An acidic loop, a patch of hydrophobic side chains and an arginine share one surface on this minor tail protein from an unclassified Caudoviricetes phage. A binder has to meet charges of both signs, cover the nonpolar patch and offer hydrogen bonds to the backbone groups it hides from water.

The target sequence: MRKRAGMRIAADMMNDNSIDEQTSSGLQLEDDFSFLSFRGEKVNGVTSLSITLEYVGSGITATAEGNIGDAIVGFLPEGWWPPEQITSYFGKSDDSDGSFTVQTTGRILLKTMNNNAVLDSGQLVFLAVMWISENN

The starting binder, a nanobody: QVQLQESGGGLVQAGGSLRLSCAASGSINSIKYAGWYRQAPGKQRELVAHSKRSGSTIYADSVKGRFTISRDNAKNTVYLQMNSLKPEDTAVYYCNALILLRSGLSEDYWGQGTQVTVSS

Computed backbone of the complex, before any changes:
């Protein structure tokens, strides 16, 4: 057995190209959100996104039921839209969190927060989501 | 309560122009942001133009330089001027807006859509 030959073959097979596409640009934001970071990756049919923003608006207060009146955060760049609407959870730089959606149009909307929670100017919002990429 | 109503769609020859209007009615204090979307048969709905809260704009690459979003806040109306129309622009066009209600809550609304058909 040629140890070097076998190990190289196994290493080459294990070192398959796992990242098909990536981006850190093209996110377009509504005025109440300021850009901090954005990373998108496509790996073996899975799209994943990680977004960190600063809220710079005048404040959002959730109702006692957690409703915040739905508003656009921004738009994902073309090529990075989900095949179906996806709902996930976002973190805030304080102890509370909420839910958001990404629509097939690339729209990102905050939907809810903890009951009576407040999103104040200067707080960070952490969005993460992934999906299976569409195969036509 | 709040309704968005599109108008101005129709049949037009390639190279022509149309102006779409979207009138918001009901117990409205103001429009916060607004936009236009379109959906062709068998395709996903896509952004055409978005007017941010500040009034600056986002356009889809396929319409930049040809389409212009504007609004008249006094009339609670959003417009889409579409020039140099191509057959690829054929779709149902939907108005979208975030409306500040007189109750003080802001909510996101959609119109029912208006057909635009561009013949070659």

All structures and outcomes here come from a computer model's assessment of the interface, and none is measured. Numbering runs sequentially along each chain, not by an antibody scheme, and residues belong to the binder unless marked as the target's.

At the start, CDR2 lies along the acidic loop of target E30, D31 and D32. Y33 rests against target I72, while L47, H50 and I58 gather around target F75. Y37, D108 and W110 meet target R107. Each round edits the best design so far, called the incumbent, and is judged against it.

Round 1 makes S106→F in CDR3, where the serine only grazes target G69. The variant scores far below the incumbent. The model cannot place it reliably on the target, so its contacts are unknown. A bulky, nonpolar ring may be hard to accommodate at this edge of the interface.

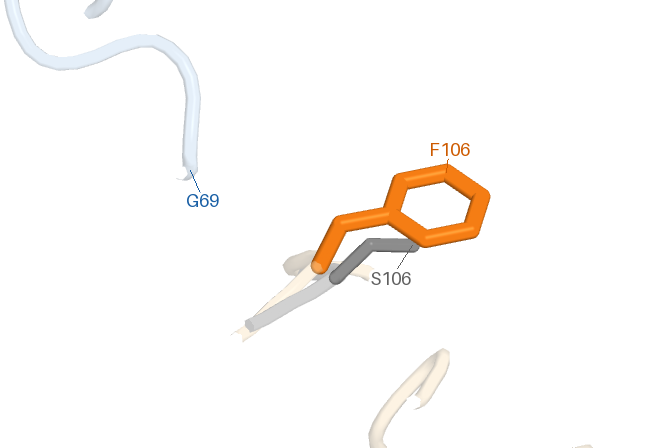
S106→F overlaid on the earlier pose beside target G69, with the old side chain gray, the new one orange and the target blue. Each close-up shows one of several predicted models, with close polar atoms joined by dashes; the description keeps to bonds found in a majority of the models.

Round 2 tries Y33→F in CDR1. The tyrosine lies against target E30 and I72 and hydrogen-bonds to the backbone of the latter. The calculation strongly disfavors the edit, and no dependable binding geometry emerges. Since phenylalanine keeps the ring and lacks only the hydroxyl, that hydrogen bond is probably an important anchor.

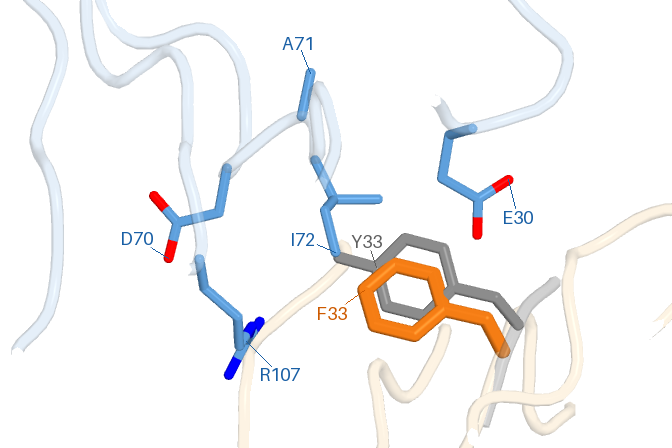
Y33→F with target E30, I72 and nearby residues.

In round 3 the edit is S54→P, at a CDR2 serine that hydrogen-bonds to target D31 through both backbone and side chain. It scores far below the incumbent, leaving the complex uncertain. Proline has neither an amide hydrogen nor a hydroxyl, so it likely removes both ways of holding the aspartate.

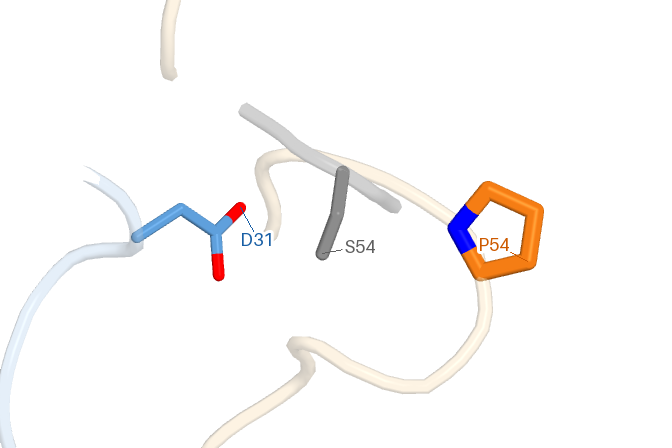
S54→P overlaid on the earlier pose, with target D31.

Round 4 combines L98→R, L100→R and S103→G in CDR3. L98 brushes target G69 and D70, and the other two have no lasting contact. The calculation favors the combination, which becomes the incumbent. R98 hydrogen-bonds to the backbone of target I68 and G69 and leans on target A71, while R100 and G103 remain unengaged. Elsewhere, Y37 gains a hydrogen bond to target R107, and the D108 backbone bonds to that of target G69. Arginine's reach and hydrogen-bond donors suit exposed carbonyls, but the three edits arrive together and none can be credited alone.

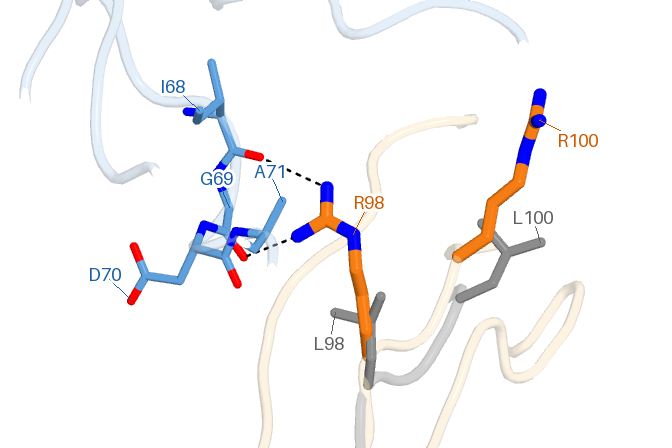
L98→R and L100→R with target I68, G69, D70 and A71.

Round 5 reverses a charge with R102→D, at a CDR3 position with no persistent target contact. This scores above the incumbent and is carried forward. The aspartate finds no partner either, so contacts do not explain the gain. One possibility is a better charge balance in a loop that has just acquired R98 and R100.

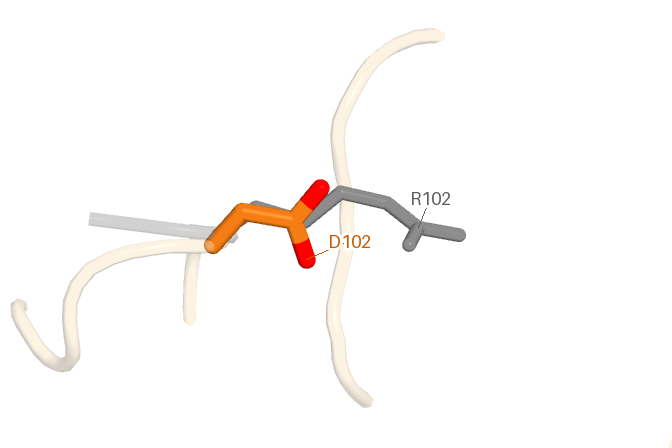
R102→D, with no target residue near enough to draw.

Round 6 brings together Y33→I, S54→D and G55→E. Y33 holds target E30 and I72, S54 bonds to target D31, and G55 in CDR2 has no regular partner. The set is heavily disfavored, and its placement is unreliable. Losing the tyrosine and adding acids beside an acidic loop are both plausible causes, which this round cannot separate.

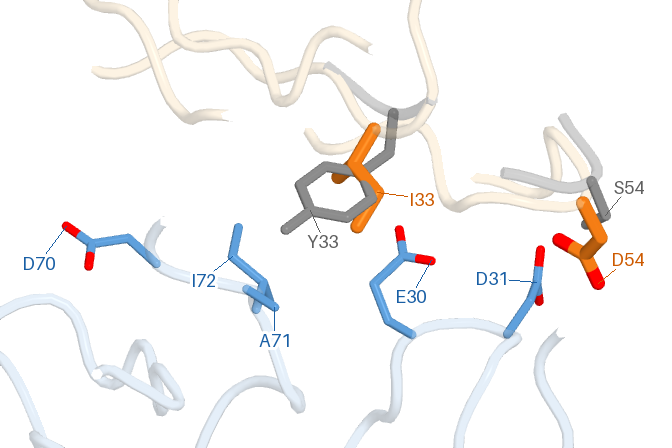
Y33→I and S54→D overlaid on the earlier pose, with target E30, D31 and I72 among the residues drawn.

Round 7 edits CDR2 with R53→L, S56→Y and I58→L. R53 forms a salt bridge with target D32, and its backbone bonds to target E30 and D31. S56 skims target D31, and I58 sits against target Q28 and F75. The result falls far below the incumbent, with no trustworthy complex to inspect. Leucine cannot keep the salt bridge, though the altered shapes at 56 and 58 may also contribute.

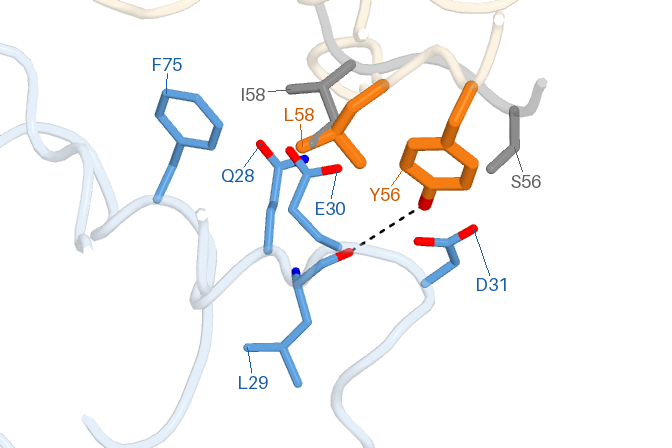
I58→L and S56→Y with target Q28, L29, E30, D31 and F75.

Round 8 makes R53→T, R98→Y and E107→P. R53 engages the acidic loop, R98 bonds to the backbone of target I68 and G69, and E107 in CDR3 lightly meets target G69. The calculation disfavors the variant by a wide margin and cannot settle its position. Both arginines' side-chain interactions are at stake, and proline may distort the backbone next to D108, so the blame is unassigned.

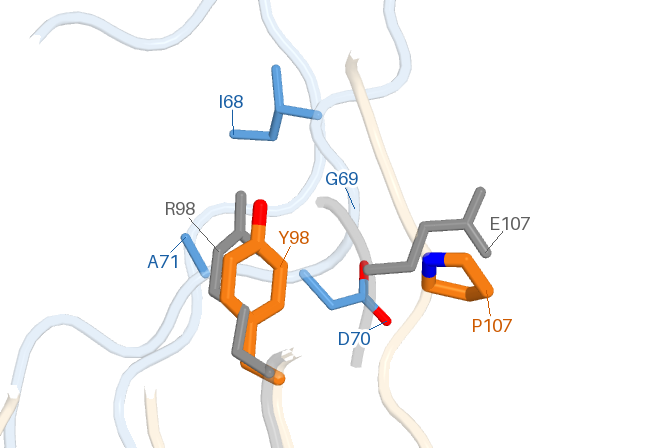
R98→Y and E107→P overlaid on the earlier pose, with target I68 through A71.

Round 9 tries S106→E, where the serine now has glancing contact with target I68 and G69. The variant scores above the incumbent and replaces it. Glutamate touches the same residues just as lightly, while in CDR2, R53 gains close contact with target D32. The local contacts offer no clear explanation. Taken with round 1, the result suggests that this edge accepts a flexible, water-friendly side chain more readily than an aromatic one.

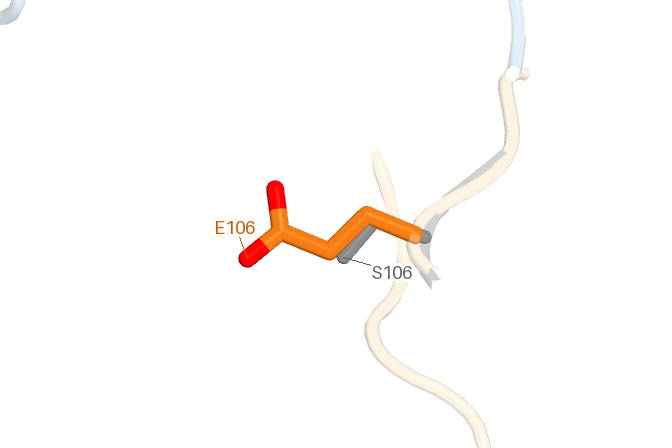
S106→E, with no target residue within drawing distance.

Round 10 puts Y33→L at the tyrosine that spans target E30 and I72. The edit is strongly disfavored, and the model finds no convincing arrangement. Leucine is hydrophobic but has neither ring nor hydroxyl. As with phenylalanine, nonpolar contact alone appears insufficient here.

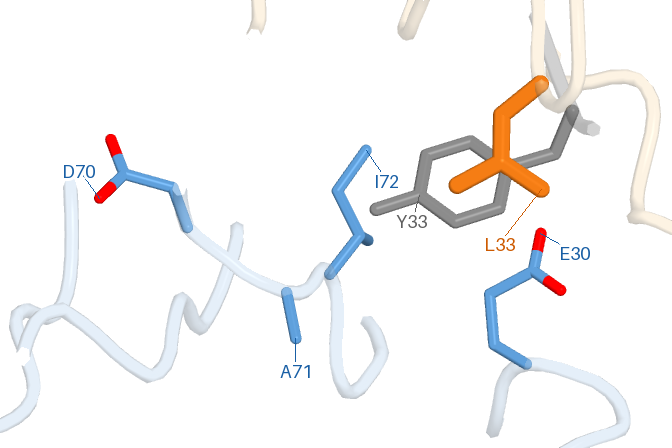
Y33→L with target E30, D70, A71 and I72.

Round 11 makes S51→F in CDR2, at a serine in marginal contact with target E30. It scores far below the incumbent. The phenylalanine's contact with target E30 is equally marginal, so the interface does not account for the loss. The ring might crowd the nanobody's own structure and disturb CDR2.

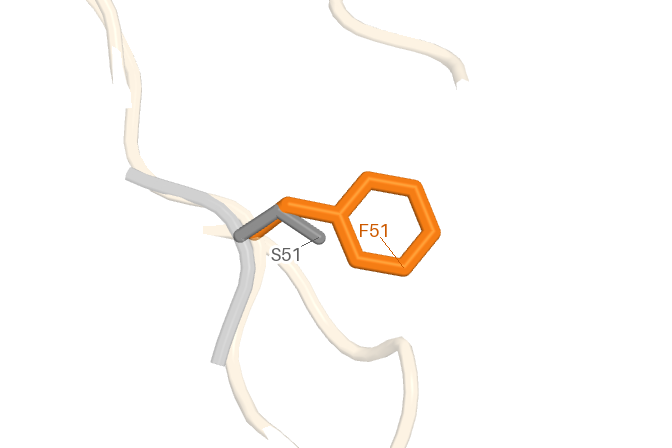
S51→F, with no target residue close enough to show.

Round 12 takes S54→D alone, replacing the serine that hydrogen-bonds to target D31. The calculation sharply disfavors it, and the binding geometry becomes uncertain. Aspartate trades a hydroxyl donor for a negative charge next to another carboxylate, which probably causes repulsion. This edit could have been enough to sink round 6, although that does not clear its companions.

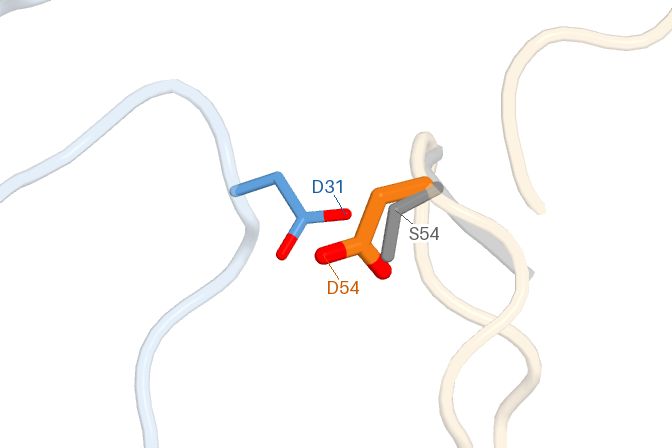
S54→D overlaid on the earlier pose, next to target D31.

Round 13 combines Y33→Q, S56→H and D108→F. Y33 contacts target E30 and I72, and S56 grazes target D31. D108 in CDR3 makes a salt bridge with target R107 and a backbone bond with target G69, while lying against the like-charged target D70. The variant lands far below the incumbent and cannot be placed with confidence. Any relief of repulsion at target D70 is apparently outweighed, perhaps by losing the salt bridge, the tyrosine or both.

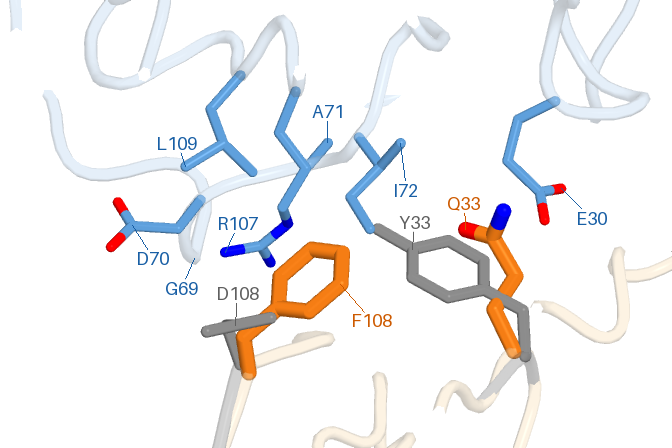
D108→F and Y33→Q overlaid on the earlier pose, with target residues including E30, G69, D70, I72 and R107.

Round 14 makes R53→D. The arginine rests on target D31 and D32, pairs with the charge of the latter, and bonds through its backbone to target E30 and D31. The edit is disfavored by a large margin. D53 keeps only the backbone bond to target E30 and sets its negative charge near target D32, while R98 gains a bond to the backbone of target D70. Turning attraction into repulsion is the likely cost.

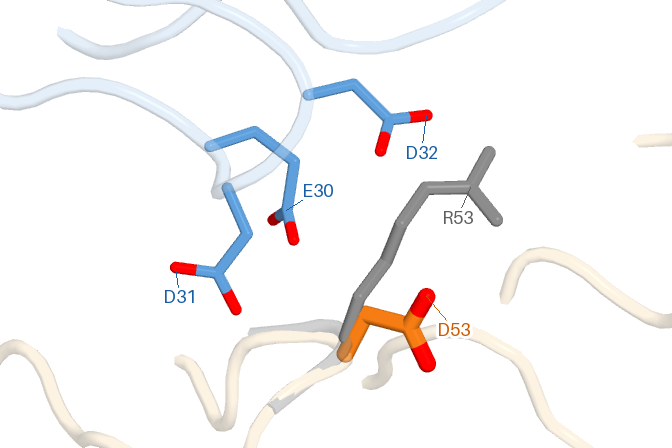
R53→D with target E30, D31 and D32.

Round 15 tries S51→E, at the serine that just reaches target E30. It scores about level with the incumbent, which stays. The glutamate's contact remains faint. Position 51 evidently has room for more than serine, so the trouble with phenylalanine may be its rigid, nonpolar bulk.

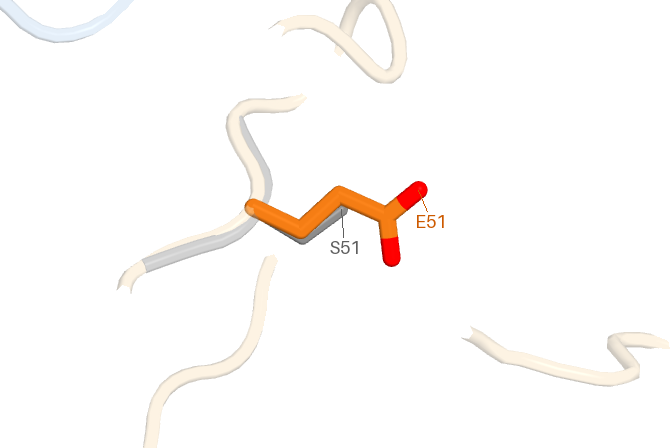
S51→E, with no target residue near enough to appear.

Round 16 introduces I58→R, where isoleucine nestles against target Q28 and F75. The calculation strongly disfavors the change and yields no reliable complex. A compact, branched hydrocarbon suits the target's phenyl ring, and a long, charged side chain probably cannot reproduce that fit.

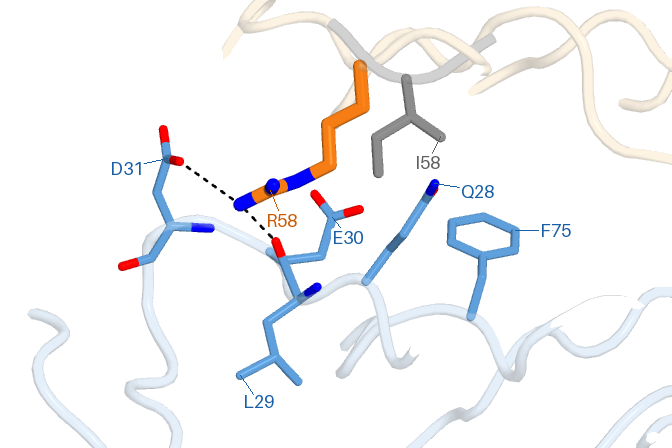
I58→R with target Q28, F75 and neighboring residues.

Round 17 makes R53→H, at the arginine paired with target D32. It scores below the incumbent, though less severely than the aspartate. Histidine preserves the backbone bonds to target E30 and D31 but loses the salt bridge. The binder's K32 picks up a salt bridge to target D32, and W110 loses its contact with target R107. A shorter, mostly neutral side chain seems to avoid repulsion without replacing what arginine supplies.

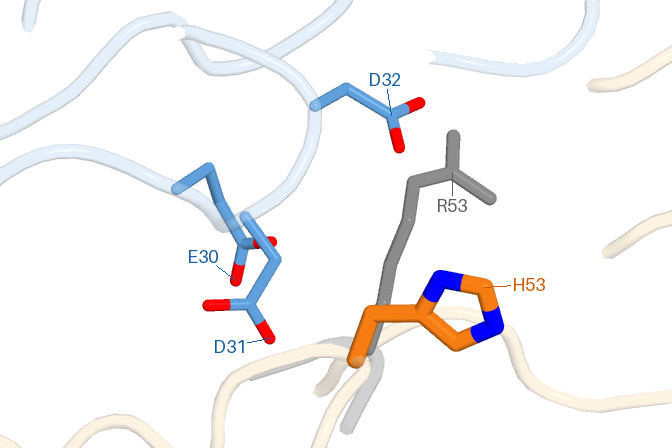
R53→H with target E30, D31 and D32.

Round 18 makes S56→P, at a CDR2 serine in slight contact with target D31. The variant scores far below the incumbent, and its position on the target is unresolved. So small a contact hardly explains the drop. Proline may instead constrain the loop that presents R53 and S54.

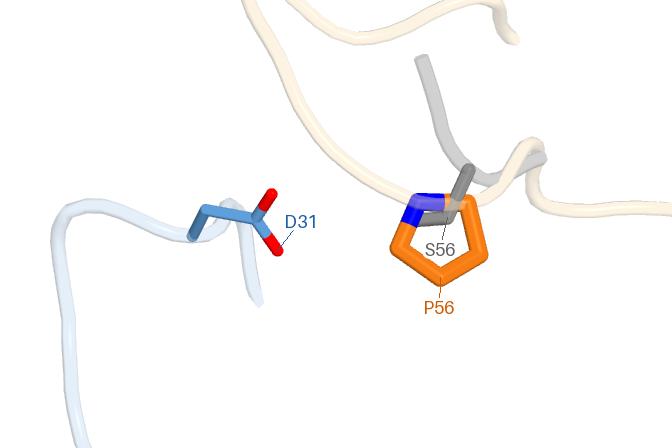
S56→P with target D31.

The best design overall is the incumbent from round 9, carrying L98→R, L100→R, R102→D, S103→G and S106→E, all in CDR3. It scores far above the starting nanobody, and its interface is predicted with confidence.

Its sequence: QVQLQESGGGLVQAGGSLRLSCAASGSINSIKYAGWYRQAPGKQRELVAHSKRSGSTIYADSVKGRFTISRDNAKNTVYLQMNSLKPEDTAVYYCNARIRLDGGLEEDYWGQGTQVTVSS

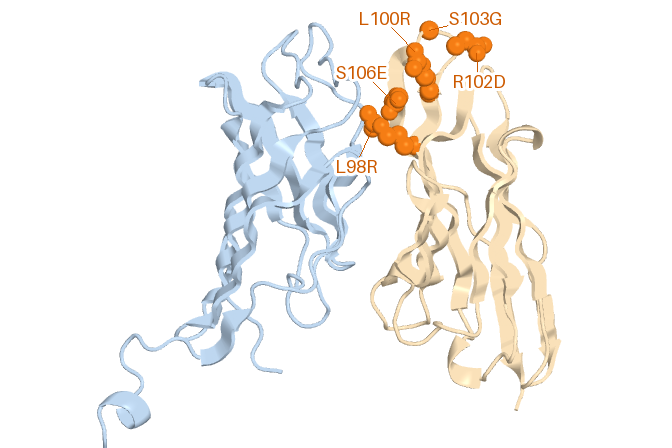
The final complex, with the target pale blue, the binder pale orange and side chains that differ from the start as orange spheres.

The predictions favor a binder that meets target E30, D31 and D32 with hydrogen-bond donors and positive charge. H50, K52, R53 and S54 carry this part of the interface, with arginine preferred at 53 and serine at 54. At the hydrophobic patch, they favor tyrosine at 33, whose hydroxyl reaches the backbone of target I72, and isoleucine at 58 against target F75.

In the best model, R98 bonds to the backbone of target I68 and G69, and D108 pairs with target R107, supported by Y37, N96 and W110. A long donor at 98 and an acid at 108 look worth keeping, though neither is tested alone. Acids are also favored at 102 and 106, where direct contact is slight or absent.

For predicted binding, the things to avoid are acids at 53 or 54, proline at 54 or 56, phenylalanine at 51 or 106, arginine at 58, and the loss of tyrosine at 33.